The target is a DUF306 domain-containing protein from Zhouia, possibly represented here by a single domain.

Target sequence: MKNQIFICTLILFTAVSCKSSKNSISKDIDKLEGATWELVYLTGPRISFEGLFPKERPTLIFNLEENSIGGSTSCNAYSSKITIEGNKISINDPIATMRFCEGGGEQAFTKLFSKIESYKVMNETLSFYMDDIELMRFKKQ

Starting minibinder: PRTAEAIVRAPLPPGEKLDPDKEVKFLNQDYELRPKNVRQEGDVLVARVIAEGDAEDGTLPVNVFYWVNGKERGHSLEVPFKAQ

Predicted starting complex, target first:
Amino acid sequence: MKNQIFICTLILFTAVSCKSSKNSISKDIDKLEGATWELVYLTGPRISFEGLFPKERPTLIFNLEENSIGGSTSCNAYSSKITIEGNKISINDPIATMRFCEGGGEQAFTKLFSKIESYKVMNETLSFYMDDIELMRFKKQ
Amino acid sequence: PRTAEAIVRAPLPPGEKLDPDKEVKFLNQDYELRPKNVRQEGDVLVARVIAEGDAEDGTLPVNVFYWVNGKERGHSLEVPFKAQ
Repeated sequence: MKNQIFICTLILFTAVSCKSSKNSISKDIDKLEGATWELVYLTGPRISFEGLFPKERPTLIFNLEENSIGGSTSCNAYSSKITIEGNKISINDPIATMRFCEGGGEQAFTKLFSKIESYKVMNETLSFYMDDIELMRFKKQ
Repeated sequence: PRTAEAIVRAPLPPGEKLDPDKEVKFLNQDYELRPKNVRQEGDVLVARVIAEGDAEDGTLPVNVFYWVNGKERGHSLEVPFKAQ
């Protein structure tokens, strides 16, 4: 019995697995870009979503070429650098314009950026998580 | 004004200790949740939690945020509350 057979079998299994994984990652990334995502849920203490965002809701647009996201906080324009690997995402603290805004919705939205660790995307829905906590949910405009 | 309360039990990573200098937060979208007697019993975070503002009997989603080993962690729980 030769160790050569064991090595060849191991190589064949890894090659097949790698091919399938690449296709799945590419498909998920294609769902992220090309849409404007509108916030529809935000985790927070005793706050009504409509009370935080009575007129305009925060938005999010991916720019994967620049490794960034941007949009409206409901009040200011913002941009943040991101890192994505598989279903993992990290979002840097935003750079934003500096209009004064009442109600706390902007702060409630941007405060959560540093807590985000992963995402899930389904056709019309984008969700961000820390552990098993859904921090944010967006709907495609 | 009626309140409701629950005993919240959230699993912690085995062998890790809650940071005594960090606040444990209990969040729900509809009610202010006020924690009482937050403690660690083995590998479980335990607290009495009061829902303020005319809360009723029922199961509420509660997000628990805590700190272990210098890192914030959390659980999303469905917690049965009883009106007082």

All structures and changes in binding described here come from computational prediction, not from laboratory measurement.

Introduced into the binder, E32F gives a predicted affinity that is improved. Glu32, in a binder loop, only grazes the target's Arg46, whereas Phe32 rests against it. An aromatic ring can lie along an arginine's aliphatic stem or flat guanidinium group, which probably offers more than a loosely placed opposite charge. This mutant becomes the working design.

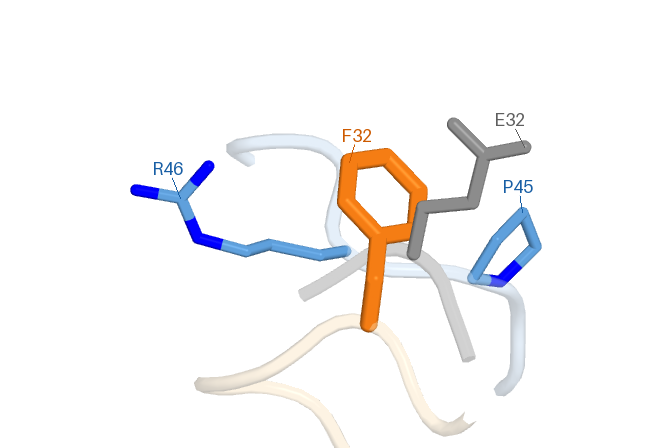
E32F near the target's Pro45 and Arg46, with the old side chain in gray, the new one in orange and target residues in blue. Here and below, any dashes link polar atoms that lie close in one sampled model; a bond that most other predictions lack is treated as absent in the text.

Following K36E and H75K, the complex with the target is predicted to be less stable. Position 36, on the binder's strand 3, makes no lasting target contact with either side chain. On strand 7, Lys75 only brushes the target's Asp132 and Ile133, as His75 does. Elsewhere, binder Arg73 gains a salt bridge to target Glu117, while binder Gln29 loses its hydrogen bond to the backbone of target Leu42. The loss cannot be assigned to either substitution, and neither is kept.

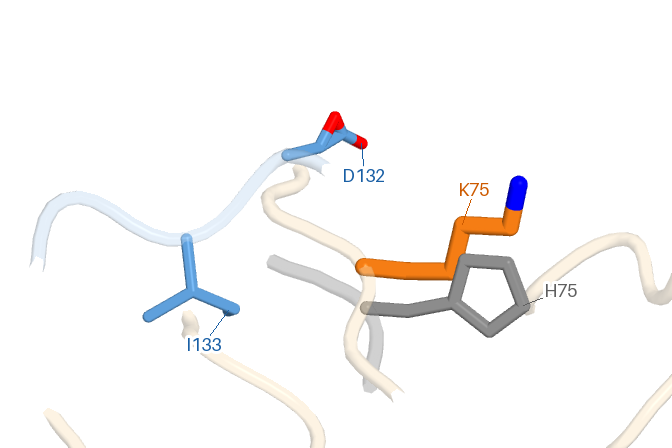
H75K beside the target's Asp132 and Ile133.

For H75K with S76F, the call is worse predicted binding. This time Lys75 forms a salt bridge with the target's Asp132. Its strand 7 neighbor, Phe76, keeps the serine's backbone hydrogen bond and side contact with Asp132 but loses touch with target Ile133. The new charge pair is not enough to carry the mutant, and the working design stays as it is.

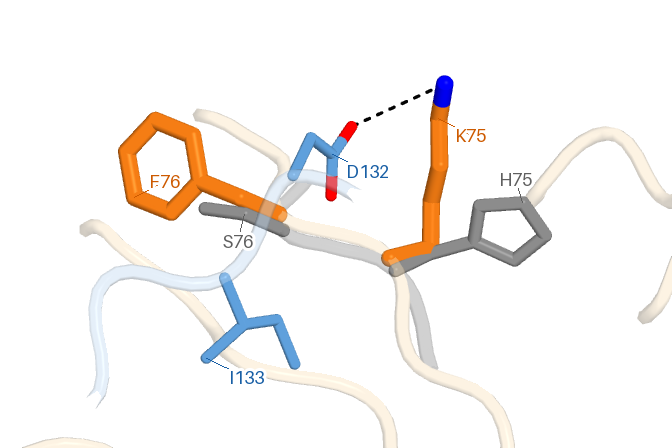
S76F and H75K with the target's Asp132 and Ile133.

With S76F alone, the mutant is predicted to underperform the working design. Phe76 again holds on to the target's Asp132 and gives up Ile133, while binder His75 picks up a hydrogen bond to Asp132. The phenylalanine is therefore unfavorable by itself, perhaps because a large nonpolar ring suits the surroundings of an aspartate less well than a small hydroxyl does. Ser76 stays.

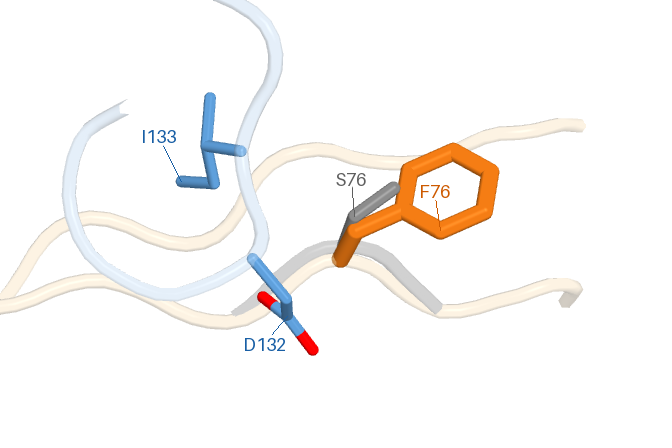
S76F next to the target's Asp132 and Ile133.

Once D30Y and V64I are introduced, the binder is expected to hold neither more tightly nor more weakly. Loop position 30 only skims the target's Arg46, whether it is aspartate or tyrosine, and position 64 on strand 6 stays just as marginal to target Ile133. Binder Gln29 loses its hydrogen bond to target Leu42 with no evident net cost. The added bulk finds no new contact, and the pair is set aside.

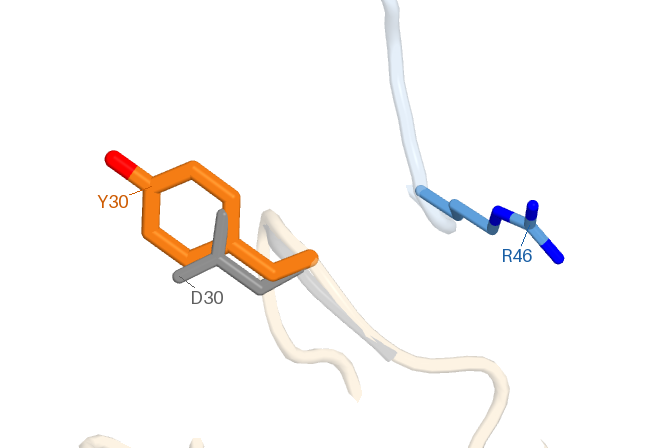
D30Y near the target's Arg46.

The short version for L27E with H75K: likely better binding, by prediction. On the binder's strand 2, Glu27 lies against the target's Gly44 and Pro45 just as Leu27 does, plausibly using its methylene groups while leaving a polar tip for solvent. Lys75 forms the salt bridge to target Asp132, and binder Phe65 loses contact with target Leu135. The individual shares of the gain are not separated here, and both substitutions enter the working design.

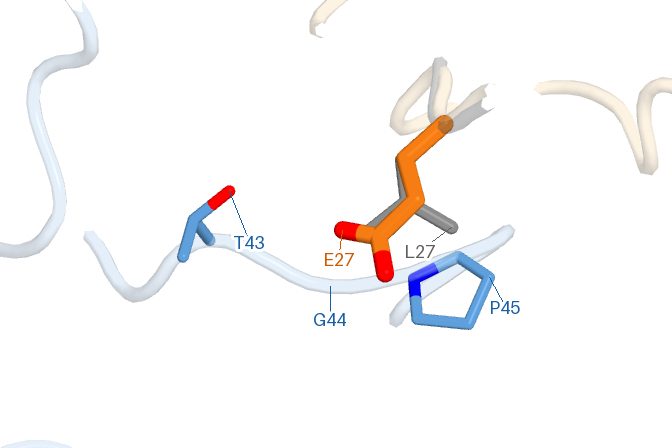
L27E against the target's Thr43, Gly44 and Pro45.

Placed in the binder, R2N leaves the computed affinity essentially conserved. Neither Arg2 nor Asn2, in the loop at the binder's N terminus, engages the target in any sustained way. Binder Ser76 slips away from target Ile133 without an apparent penalty, which suggests that this contact matters little. The substitution is not adopted.

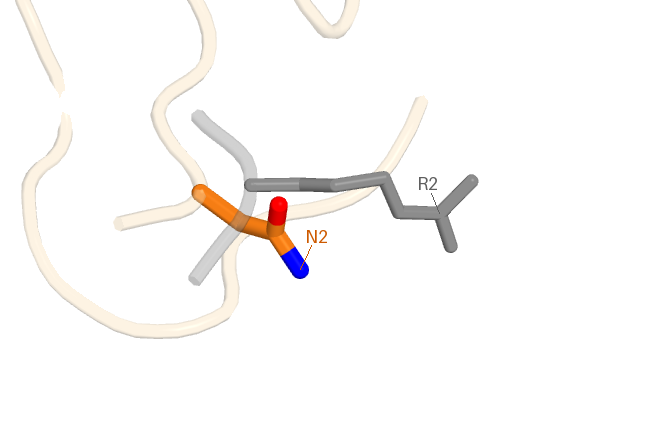
R2N, with no target residue close enough to be drawn.

After E27D and F65Q, the modelled complex is far less stable. Asp27, a methylene shorter than glutamate, no longer rests on the target's Gly44 and Pro45 and only grazes Thr43 and Gly44. The adjoining binder loop loses its hydrogen bonds to the target backbone, from Asn28 to Arg46 and from Gln29 to Leu42 and Ile47. On strand 6, Gln65 still meets target Met130 and Ile133, but puts a polar amide where a ring covered those nonpolar side chains. Binder Glu72 gains contact with Met130. Either substitution could be costly, and both are dropped.

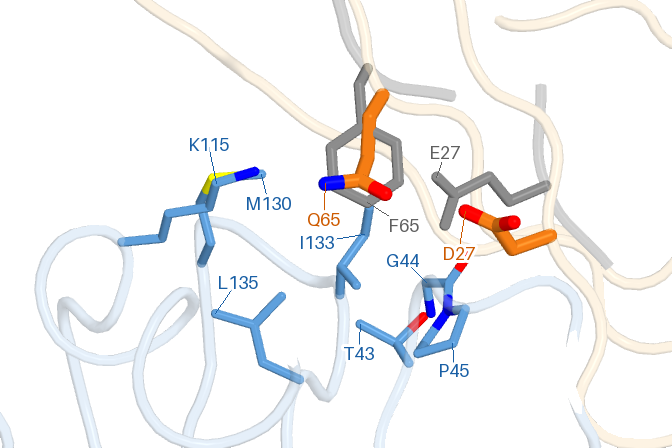
F65Q and E27D, with target residues including Gly44, Pro45, Met130 and Ile133.

P35A together with S76F draws a call of worse computed binding. Position 35, on the binder's strand 3, stays clear of the target as either proline or alanine. Phe76 here retains all of the serine's contacts, including target Ile133, while binder Gln29 loses its backbone hydrogen bond to target Ile47. The result agrees with S76F alone, though P35A may contribute, and it hints that lost Ile133 contact is not the whole trouble with phenylalanine. Neither is retained.

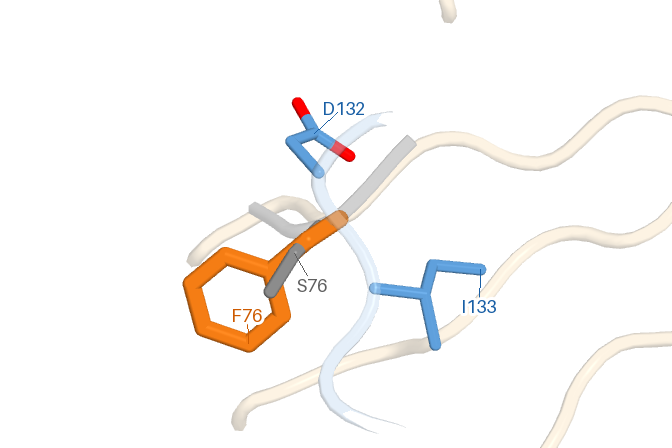
S76F alongside the target's Asp132 and Ile133.

Set against the working design, the mutant carrying P13K and K75H roughly matches it in predicted binding. Binder loop position 13 has no persistent target contact before or after. Restoring His75 removes the salt bridge to target Asp132, and binder Phe32 also comes off target Arg46. Unless Lys13 compensates, the salt bridge appears dispensable, which points tentatively to Glu27 as the more useful half of the L27E and H75K pair. The working design keeps Pro13 and Lys75.

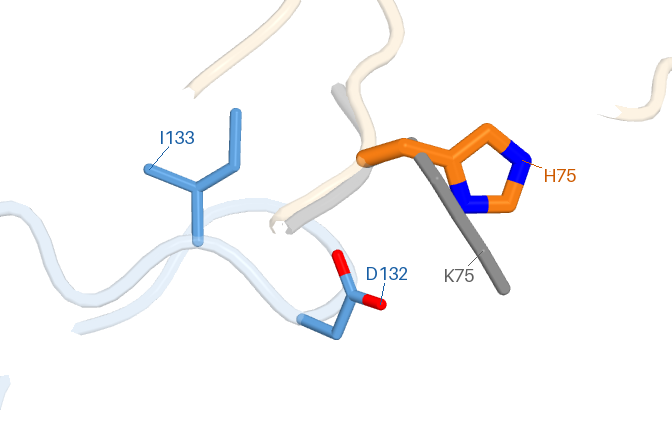
K75H by the target's Asp132 and Ile133.

With K75Y in place, the design becomes a much weaker binder in the prediction. Tyr75 gives up the salt bridge and makes only glancing contact with the target's Asp132 and Ile133. Histidine does the same with no clear penalty, so the contacts do not explain the drop. The larger ring may be hard to accommodate on this part of strand 7. Lys75 remains.

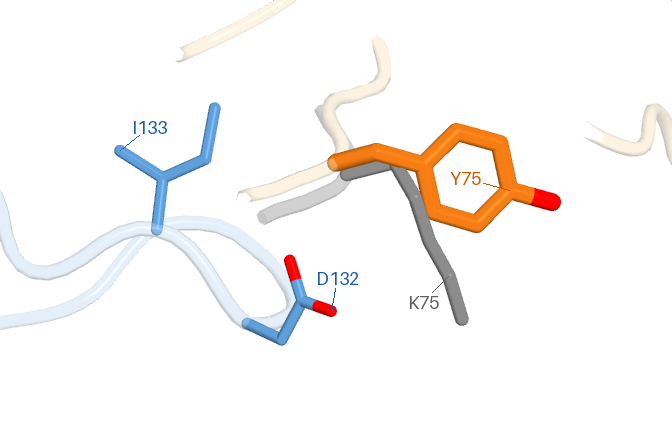
K75Y near the target's Asp132 and Ile133.

In short, E16V is predicted to bind better. Neither side chain at this binder loop position has a settled contact with the target, so any effect is presumably indirect. The visible changes are on strand 7: Glu72 comes against target Met130, Arg73 leans on target Asp131, and Gly74 adds a backbone-to-backbone hydrogen bond with target Asp132. Ser76 loses its side contacts with Asp132 and Ile133. The strand may be seating better, though the link to Val16 is unclear. E16V joins the working design.

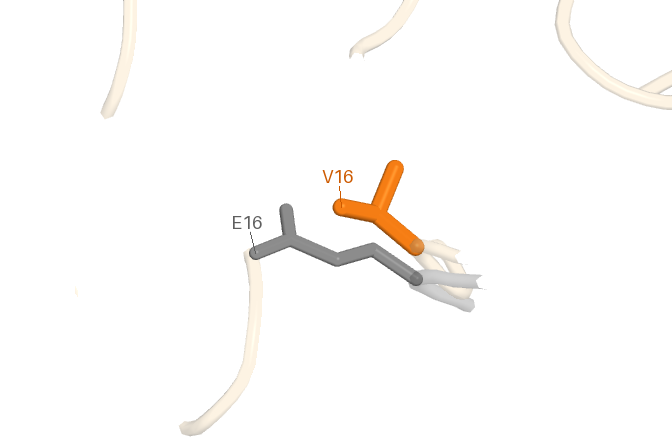
E16V, with no target residue near enough to be shown.

Introducing G74A gives a predicted affinity that is severely compromised. The binder's Gly74 hydrogen-bonds through its backbone to the target's Asp131 and Asp132. Ala74 keeps the Asp131 bond and presses its methyl against target Met130 and Ile133, but the Asp132 bond disappears and binder Arg73 no longer leans on Asp131. Even a methyl group seems to act as a wedge, holding strand 7 off the target backbone. Gly74 is kept.

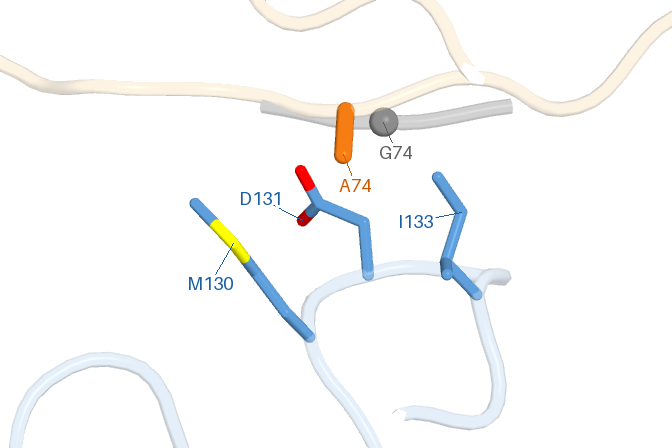
G74A facing the target's Met130, Asp131 and Ile133.

Following E27D and S76N, the computed complex is less stable. Asp27 trades the glutamate's contact with target Gly44 and Pro45 for hydrogen bonds to Thr43 and the Gly44 backbone. As in the earlier Asp27 mutant, binder Asn28 and Gln29 lose their hydrogen bonds to the target's Leu42, Arg46 and Ile47. Asn76 preserves the backbone bond to target Asp132 and adds side contact there. The recurring disruption casts suspicion on Asp27, although it is not tested alone. Neither substitution goes forward.

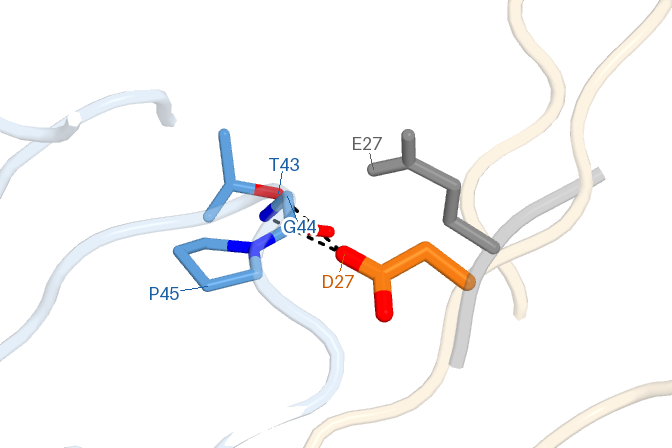
E27D with the target's Thr43, Gly44 and Pro45.

On E72W, the prediction comes out worse. Glu72, on the binder's strand 7, forms a salt bridge with Lys115 in a target helix and also lies against target Met130. Trp72 makes only passing contact with either. The indole cannot replace the charge pairing and apparently finds no pocket in exchange, so Glu72 stays.

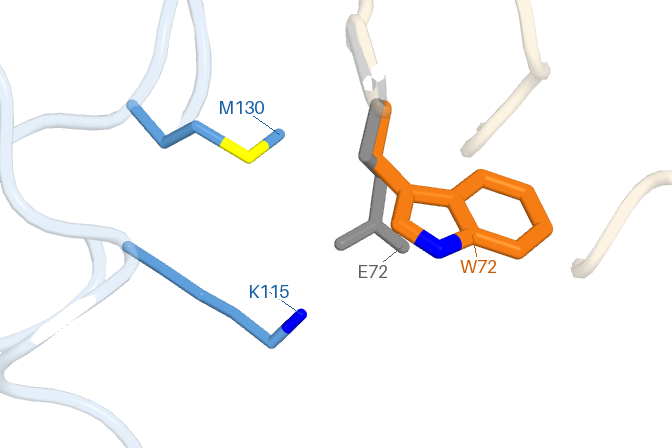
E72W near the target's Lys115 and Met130.

Compared with the working design, G74K is predicted to underperform by a wide margin. The mutant cannot be placed reliably on the target, so its contacts are unknown. A lysine might seem a natural partner for the target's Asp131 and Asp132, but the glycine binds those residues through its backbone. As with alanine, the likeliest reading is that there is no room for a side chain, and the substitution is discarded.

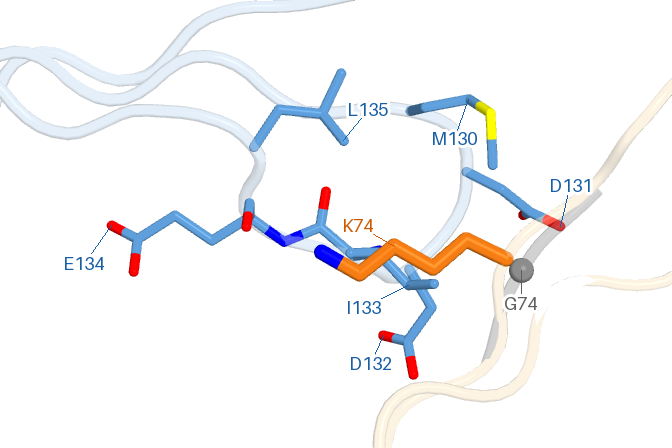
G74K laid onto the working design's pose, amid target residues Met130 through Leu135.

Once E27A is made, the binder is predicted to be far weaker. Ala27 just reaches the target's Gly44 and loses Pro45, and the backbone hydrogen bonds from binder Asn28 to target Arg46 and from binder Gln29 to target Ile47 vanish. This single substitution shows that the side chain at 27 matters. Since leucine and glutamate both cover Gly44 and Pro45, while aspartate and alanine do not, reach seems more important than charge alone. Glu27 is retained.

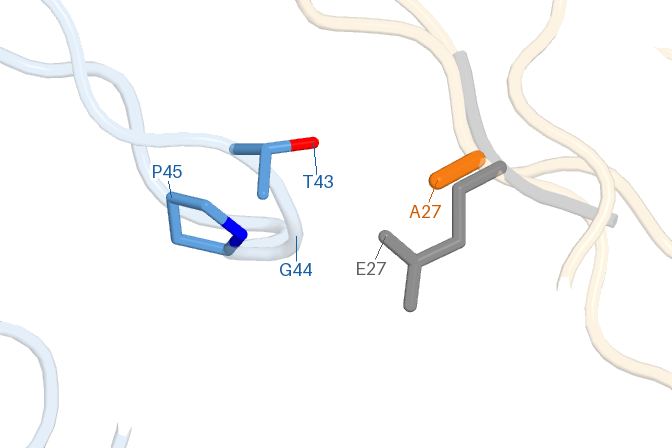
E27A opposite the target's Thr43, Gly44 and Pro45.

The short version for K71M: likely no change in modelled binding. Lys71, on the binder's strand 7, is only fleetingly near the target's Glu117, and Met71 makes no regular target contact. The opposite charges apparently contribute little at this separation. The working design is left unchanged.

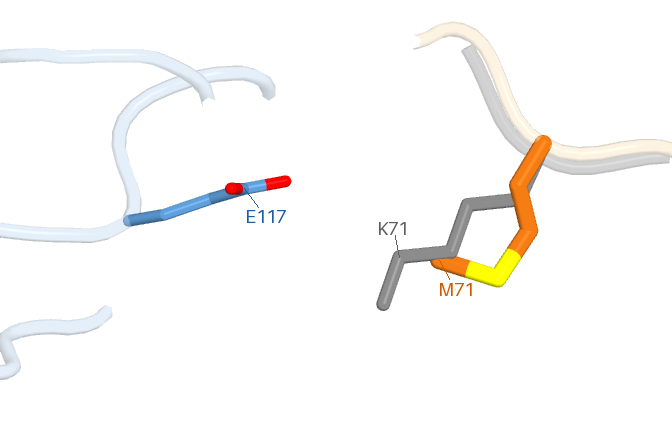
K71M near the target's Glu117.

The best design overall carries E16V, L27E, E32F and H75K. It is predicted to bind far better than the starting design, and its interface is modelled with confidence.

Final sequence: PRTAEAIVRAPLPPGVKLDPDKEVKFENQDYFLRPKNVRQEGDVLVARVIAEGDAEDGTLPVNVFYWVNGKERGKSLEVPFKAQ

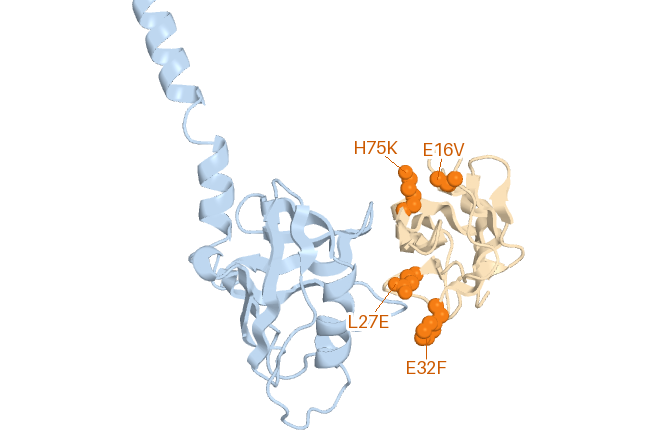
The whole final complex, with the target in pale blue, the binder in pale orange and the side chains that differ from the start as orange spheres.

The predictions favor a binder that follows the target's backbone closely in two regions. Along the target's Tyr41 to Ile47, binder position 27 needs a side chain long enough to cover Gly44 and Pro45, with glutamate present in the best design. That contact appears to support the hydrogen bonds from binder Asn28 and Gln29 to the backbone of target Leu42, Arg46 and Ile47. An aromatic ring at binder position 32 is favored over glutamate and ends up against target Pro45 and Arg46. Binder Asn63, never varied, hydrogen-bonds to target Thr43 and touches Ile133.

Around the target's Met130 to Ile133, the predictions favor glycine at binder position 74 and a small serine at 76, both bonding through their backbones. Charged partners sit alongside: binder Glu72 pairs with target Lys115, and binder Arg73, also never varied, with Glu117 and Asp131. Binder Phe65 covers target Met130 and Ile133 and is probably best left nonpolar, though its replacement is tested only in a pair. Position 75 appears to accept lysine or histidine, and in the final model Lys75 simply rests against Asp132 without a salt bridge. Val16 is favored despite lying outside the interface.

The changes to avoid, on these predictions, are shortening residue 27, adding a side chain at 74, and placing bulky aromatics on strand 7, as with Trp72, Tyr75 and Phe76.